The target is a BrnT family toxin from Dyadobacter, or possibly one domain of it, and the binder is a 112-residue nanobody.

Target sequence: MIEFEWDQNNIKHVCDDYPERGNTVFGVESVFYDPDFLVTSKRLIRGELRYYAVGVNSLEMVKAVVYTISGTKVRPISCWPANKQTKRYYYENRKN

Starting nanobody: EVQLVESGGGLVQAGGSLRLSCVASGINIKNLLMAWYRQPPGNERDWVATIFREALVYADSVKGRFTVSRDNAKNTLYLQMNSLEPEDTATYYCWDSYNKIWGQGTLVTVSS

The predicted pose of the binder on its target:
């Protein structure tokens, strides 16, 4: 079972600041269990290496996520509905 | 039964290199978050490195010297250790985050 790092700051940004996205802690975590989860890029931002990825949540919705790794925990930073291009990329590269 | 078996430890001179292996059985480590820890004599077990999918993360004390990798065909996790220092002396453990299972450990001794 993947361990996640959540604190007041990333819960606020991921879940509370964008209520129209409908993110819950459980919903965001479920994206990381997608066996077809694809990392699309990585960027160094303010000394922190962030990973950009796409996967499906427990409701079969395609989500883009940004995350970092803190020790042995996954720290979600952002989560939003994948756009048309990103969905196409996901389905074309999915191994099923 | 899930097992993790480390190997590759030994005695090495400062500045030298070793590659540790962790062979997993009873579980497929592809896509799992796996880690290396180390326990210096008389001290607590310290985190060293993590691999999760394409993400590789290192403790500050080993950055630039150690590299974690995985061979999915052999179901094996590796730790390449370069530019070894006496402070790297420890028993090294691999760790499976999914089952929370440790290997038995492999001793690395770095002499000056």
């Amino acid at each position: 079972m993947i361990e996640f790092e959540w604190d007041q700051n990333n819960i606020k940004h991921v879940c509370d600041d964008y209520p129209e996205r409908g993110n819950t802690v459980f919903g965001v975590e479920s994206v990381f269990y997608d066996p077809d989860f694809l990392v699309t890029s990585k960027r160094l931002i303010r000394g922190e290496l962030r990973y950009y990825a796409v996967g499906v949540n427990s409701l079969e919705m395609v989500k883009a996520v940004v995350y970092t790794i803190s020790g042995t925990k996954v720290r979600p930073i952002s989560c939003w509905p994948a756009n048309k291009q990103t969905k196409r990329y996901y389905y074309e590269n999915r191994k099923n | 039964e899930v097992q993790l078996v480390e190997s590759g430890g030994g005695l090495v001179q400062a500045g030298g290199s070793l590659r540790l292996s962790c062979v997993a059985s009873g579980i497929n480590i592809k896509n799992l978050l796996m880690a290396w820890y180390r326990q210096p004599p008389g001290n607590e077990r310290d985190w060293v490195a993590t691999i999760f999918r394409e993400a590789l993360v290192y403790a500050d004390s080993v950055k630039g010297r150690f590299t974690v990798s995985r061979d999915n065909a052999k179901n094996t996790l590796y730790l390449q250790m370069n530019s070894l220092e006496p402070e790297d002396t420890a028993t090294y453990y691999c760790w499976d985050s999914y089952n929370k299972i440790w290997g038995q450990g492999t001793l690395v001794t770095v002499s000056s």

The site includes the target's N-terminus (M1 to E3), a stretch from F32 to V39, strand residues Y51, I69 and V74, and a loop at G71 and T72. Numbering is sequential along each chain, with no antibody scheme. All structures and outcomes here are computed, never measured. Each round mutates the incumbent, the best design so far.

What does T50Y do in CDR2? The nanobody is predicted to bind much worse. Its threonine hydrogen-bonds to the backbone of the target's G71, whereas the tyrosine variant finds no reliable docking position. A bulky ring probably cannot fit where a short side chain reaches the backbone.

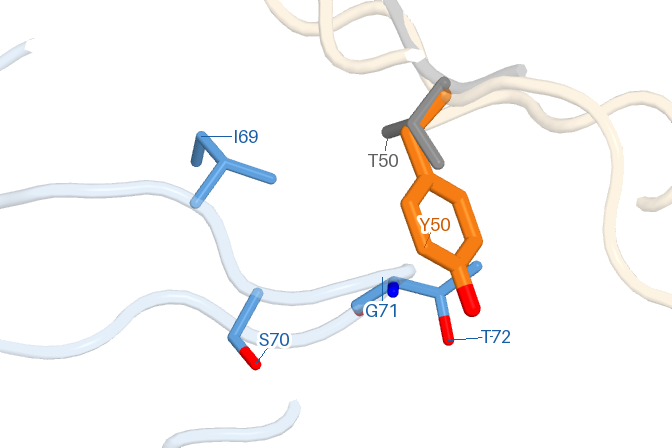
T50Y overlaid on the earlier pose near the target's I69 to T72, with the old side chain gray, the new one orange and target residues blue. Each close-up shows one of several predicted models, with close polar atoms joined by dashes; the description keeps to bonds found in a majority of the models.

How does A55K, also in CDR2, fare? The modelled interface deteriorates sharply. Alanine rests against the target's Y51, and with lysine the placement becomes uncertain. A long, charged side chain may be a poor substitute for a methyl group against that ring.

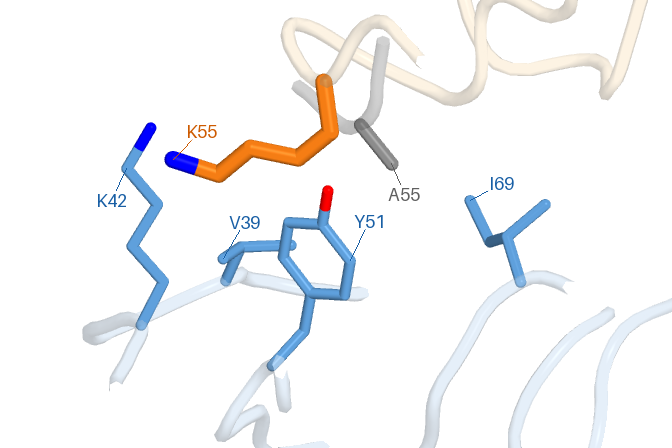
A55K beside the target's V39, K42, Y51 and I69.

What about F52Y in the same loop? It is predicted to be tolerated, but the incumbent stays. Phenylalanine touches the target's I2, F32, I69 and V74; tyrosine keeps the last two and trades the others for Y67. The binder's R53 also loses its hydrogen bonds to the F32 and D34 backbone, so the contacts shift without a net gain.

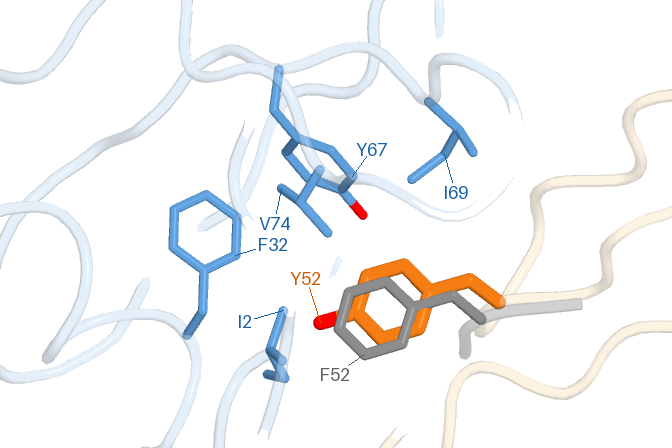
F52Y among the target's I2, F32, Y67, I69 and V74.

How does CDR1 take L33H? The mutation is predicted to be very damaging. Leucine lies against the target's T72, and histidine leaves no convincing complex. Its flat, polar ring may fit this spot less well.

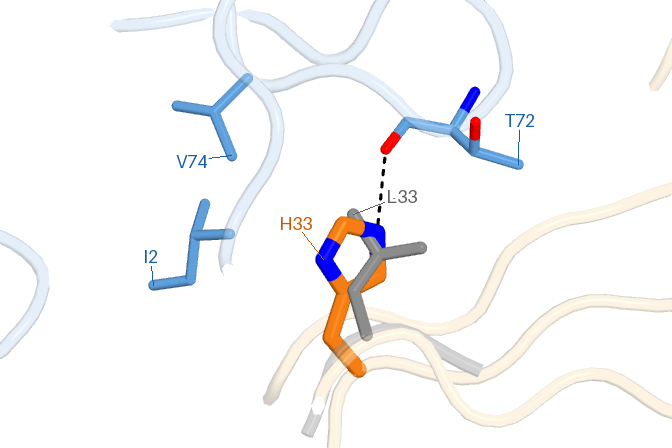
L33H with the target's I2, T72 and V74.

What happens with Y98N in CDR3? The design is predicted to bind better and becomes the incumbent. Asparagine keeps the backbone-to-backbone hydrogen bond with the target's M1 but gives up tyrosine's packing against it. The ring appears dispensable, though the contacts don't explain the gain.

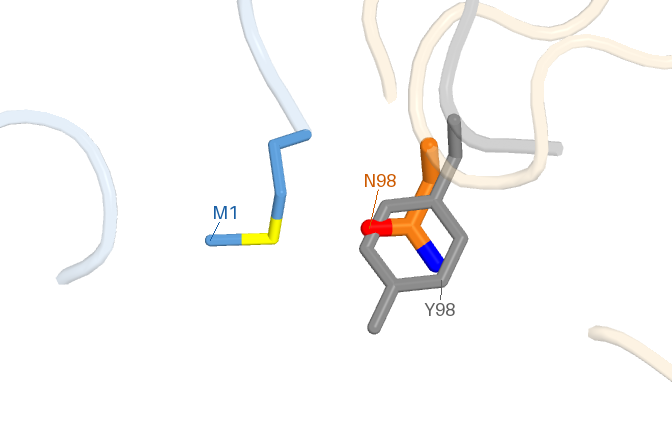
Y98N next to the target's M1.

What comes of pairing L33I in CDR1 with S97F in CDR3? The modelled interface deteriorates badly. The binder's L33 sat against the target's T72, and its S97 shared a backbone hydrogen bond with M1; now the model cannot settle on a pose. Either isoleucine's branching or phenylalanine's bulk could be responsible.

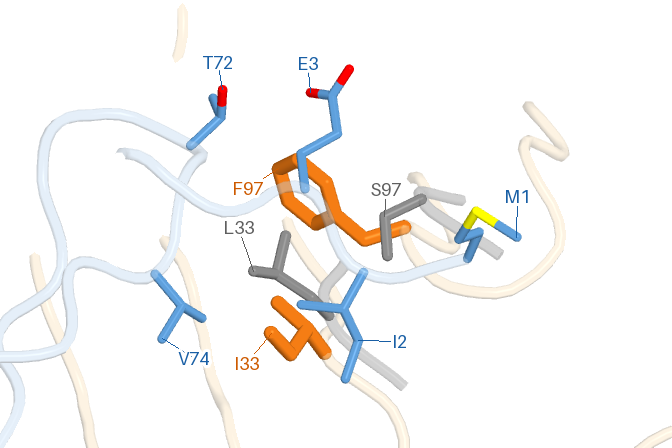
L33I and S97F with the target's M1, I2, E3, T72 and V74.

And S97G alone? It is predicted to be strongly advantageous and is carried forward. Serine's backbone bond to the target's M1 disappears, and glycine only grazes M1 and I2, but the neighbouring binder residue N98 now packs against I2. Glycine's small size and flexibility may let the loop settle more comfortably.

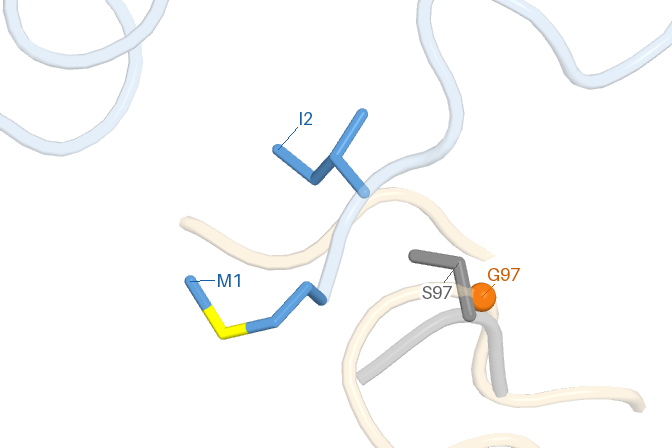
S97G near the target's M1 and I2.

Where does N98L lead? The variant is predicted to bind far worse. The backbone bond to the target's M1 survives, but the packing moves from I2 to M1, while the binder's F52 picks up Y67. A hydrophobic side chain is apparently not enough to suit these hydrophobic neighbours.

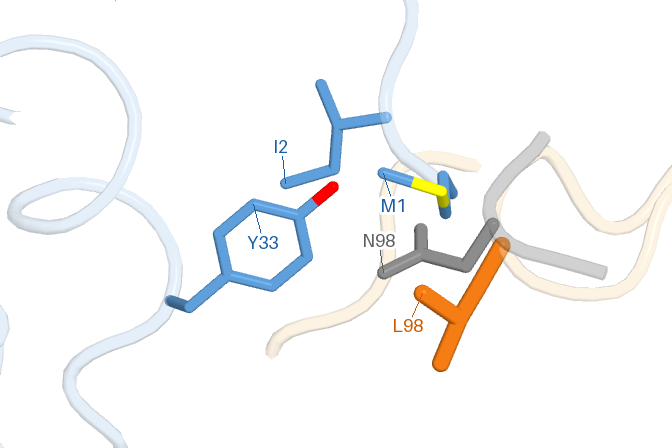
N98L with the target's M1, I2 and Y33.

Does K30Y in CDR1 matter? Predicted binding is about the same, and the mutation is not kept. Lysine brushes the target's K95 and tyrosine brushes F37, while the binder's L33 gains contact with I2. Position 30 seems too peripheral to count for much.

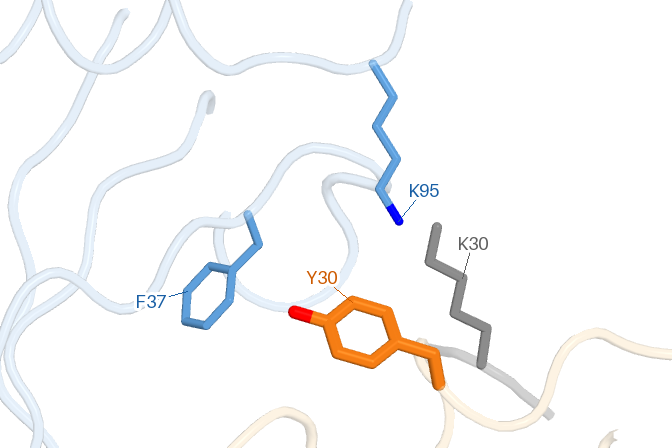
K30Y near the target's F37 and K95.

How do G97L and N98H work together? The pair is predicted to be severely damaging. In the incumbent, these CDR3 residues lie along the target's M1 and I2; the variant has no dependable pose. Both add bulk, so crowding is plausible, but neither can be singled out.

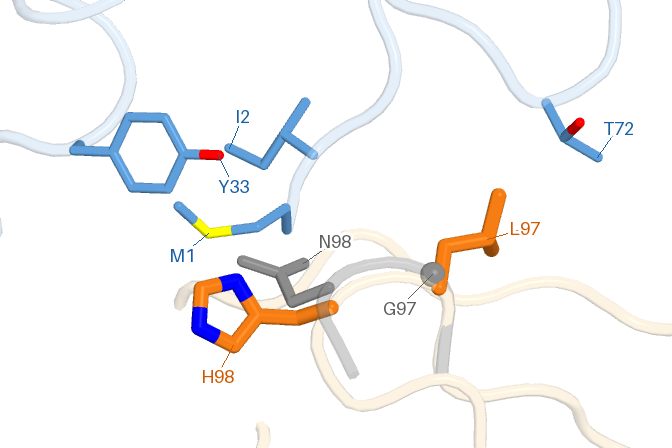
G97L and N98H with the target's M1, I2, Y33 and T72.

What does T50H do? The modelled interface deteriorates steeply. Threonine now packs against the target's I69 as well as bonding to the G71 backbone, and histidine yields no trustworthy placement. Like tyrosine, it can hydrogen-bond, which suggests that size and shape are the obstacle.

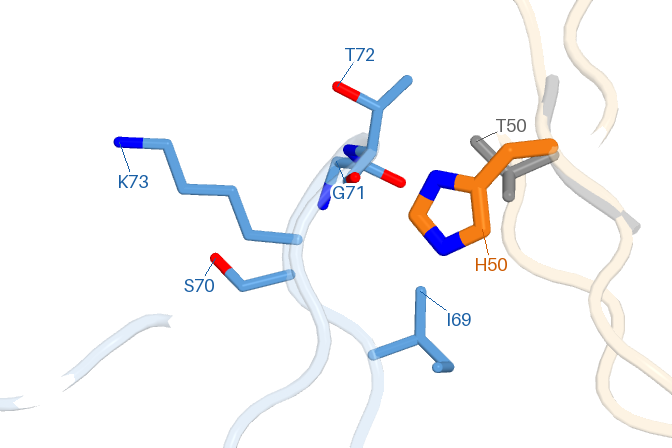
T50H overlaid on the earlier pose near the target's I69 to K73.

What about A55Y in CDR2 with K100E in CDR3? The design is predicted to bind much worse, with its docking left uncertain. Tyrosine may crowd the target's Y51, where alanine fitted. The binder's K100 bonded to the M1 backbone and lay against E3, which a glutamate could repel. The two effects cannot be separated.

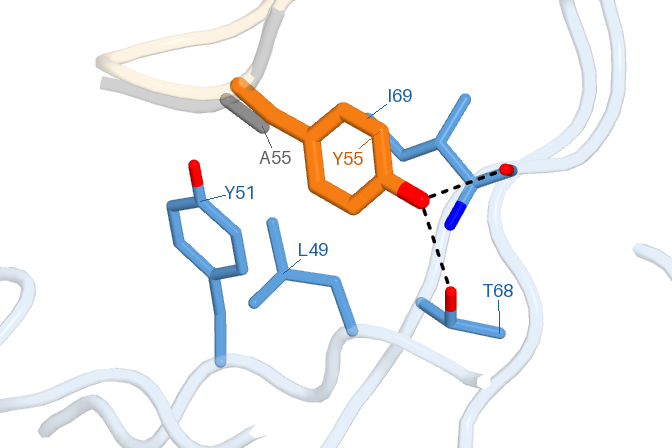
A55Y beside the target's L49, Y51, T68 and I69.

How does N98I compare with the incumbent? It is predicted to bind worse. Isoleucine keeps the backbone bond to the target's M1 and packs against both M1 and I2, but the binder's framework residue Y37 loses its hydrogen bond to T72. Extra hydrophobic contact may come at the cost of fit elsewhere.

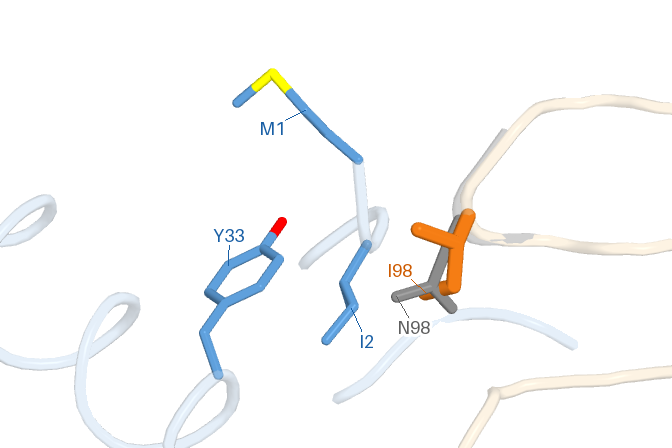
N98I with the target's M1, I2 and Y33.

What happens next door, with N99L? The modelled interface deteriorates. Both side chains make only glancing contact with the target's M1, but the binder's N98 loses its packing on I2 and gains a hydrogen bond to the M1 backbone. The cost is probably indirect, through the shape of CDR3.

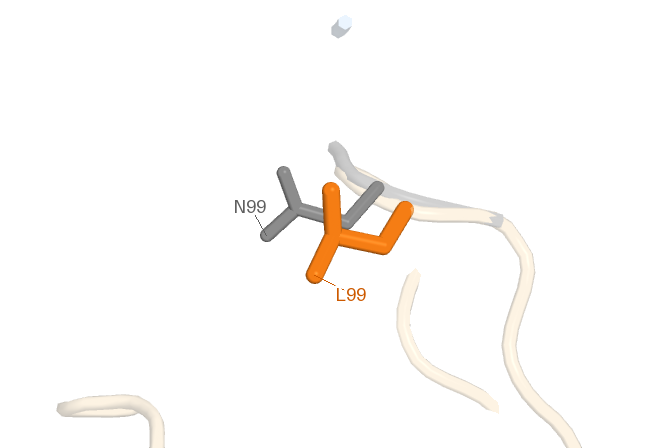
N99L, with no target residue close enough to be drawn.

What is the effect of N31A in CDR1? It is predicted to be neutral, leaving the incumbent in place. Asparagine just skims the target's P35, and alanine makes no lasting contact, though the binder's L33 again reaches I2. There seems little to lose at this edge.

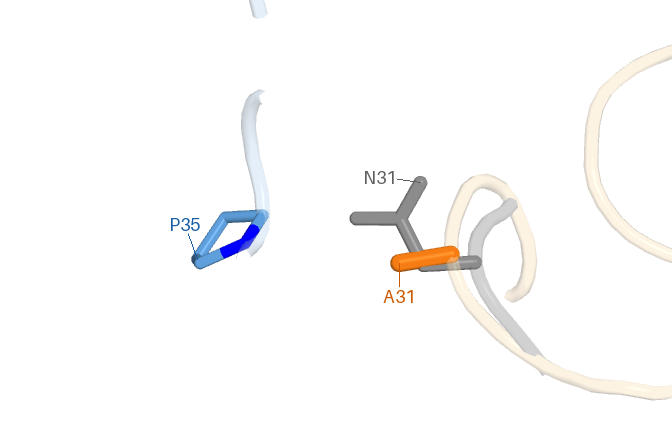
N31A near the target's P35.

How does CDR2 respond to F52L with L56I? The modelled interface improves, and both mutations are kept. Leucine only lightly touches the target's I2, I69 and V74, where phenylalanine packed against these and F32. Position 56 goes from grazing the target's Y51 to hydrogen-bonding with it through the binder's backbone. Meanwhile, the binder's R53 adds a bond to the F37 backbone, and its L33 meets I2. The loop may be seated better, but neither mutation can take sole credit.

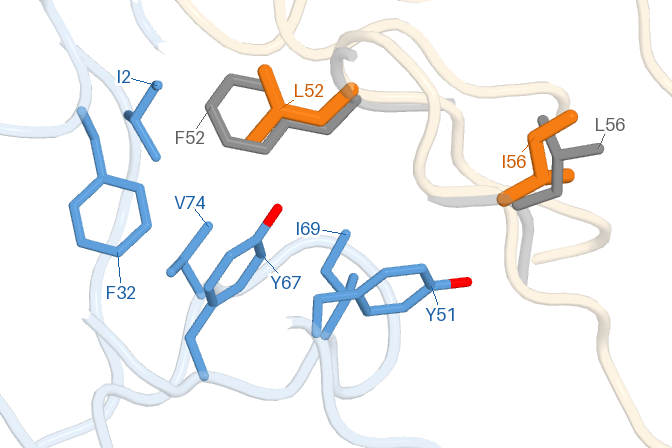
F52L and L56I among the target's I2, F32, Y51, Y67, I69 and V74.

And R53G with A55L? The combination is predicted to be highly damaging, and no clear pose emerges. Glycine removes an arginine that bonded to the target's backbone at F32, D34 and F37 and packed against F37. Leucine enlarges the alanine facing the target's Y51. Either could account for the loss.

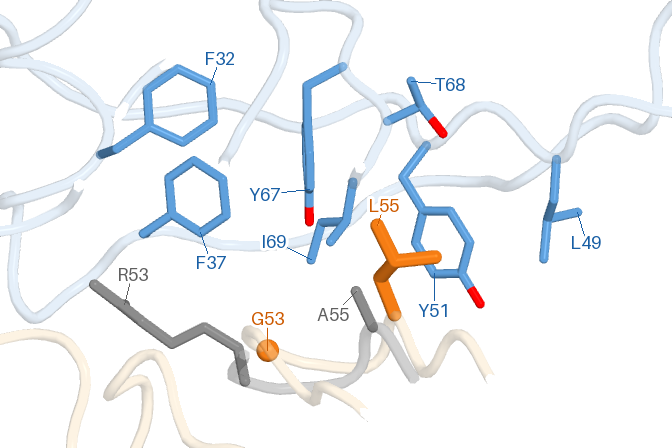
R53G and A55L with the target's F32, F37, Y51, Y67 and I69.

The best design carries F52L, L56I, S97G and Y98N. It is predicted to bind far better than the start, with a confidently modelled interface.

Final nanobody: EVQLVESGGGLVQAGGSLRLSCVASGINIKNLLMAWYRQPPGNERDWVATILREAIVYADSVKGRFTVSRDNAKNTLYLQMNSLEPEDTATYYCWDGNNKIWGQGTLVTVSS

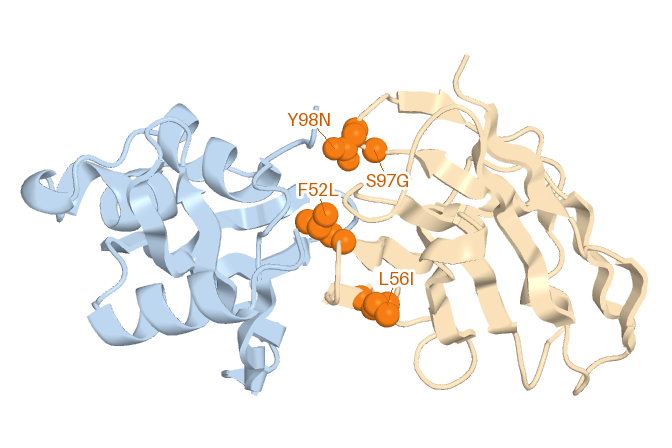
The final complex, with the target pale blue, the binder pale orange and side chains that differ from the start as orange spheres.

So what does this target want? At its N-terminus, the predictions favor a CDR3 with glycine at 97 and asparagine at 98, bonding backbone to backbone with M1 and packing against I2. Tyrosine, leucine and isoleucine at 98 all do worse than asparagine, as does leucine at 99. The binder's K100 offers a positive charge beside the target's E3, though it is never tested alone.

In CDR2, they favor a small threonine at 50 for the target's G71 backbone and alanine at 55 against its Y51. Arginine at 53 supplies hydrogen bonds to the backbone of the target's F32, D34 and F37, although its importance is not isolated. Position 52 needs no aromatic ring, at least when leucine comes with isoleucine at 56. The binder's L33, Y37, W47 and W95 supply largely hydrophobic packing around the target's G71 and T72.

The predictions argue against rings at 50, histidine at 33 and, with less clear-cut evidence, bulk at 55 or 97, while 30 and 31 look forgiving. Overall, they favor compact side chains that let the loops reach the target's backbone.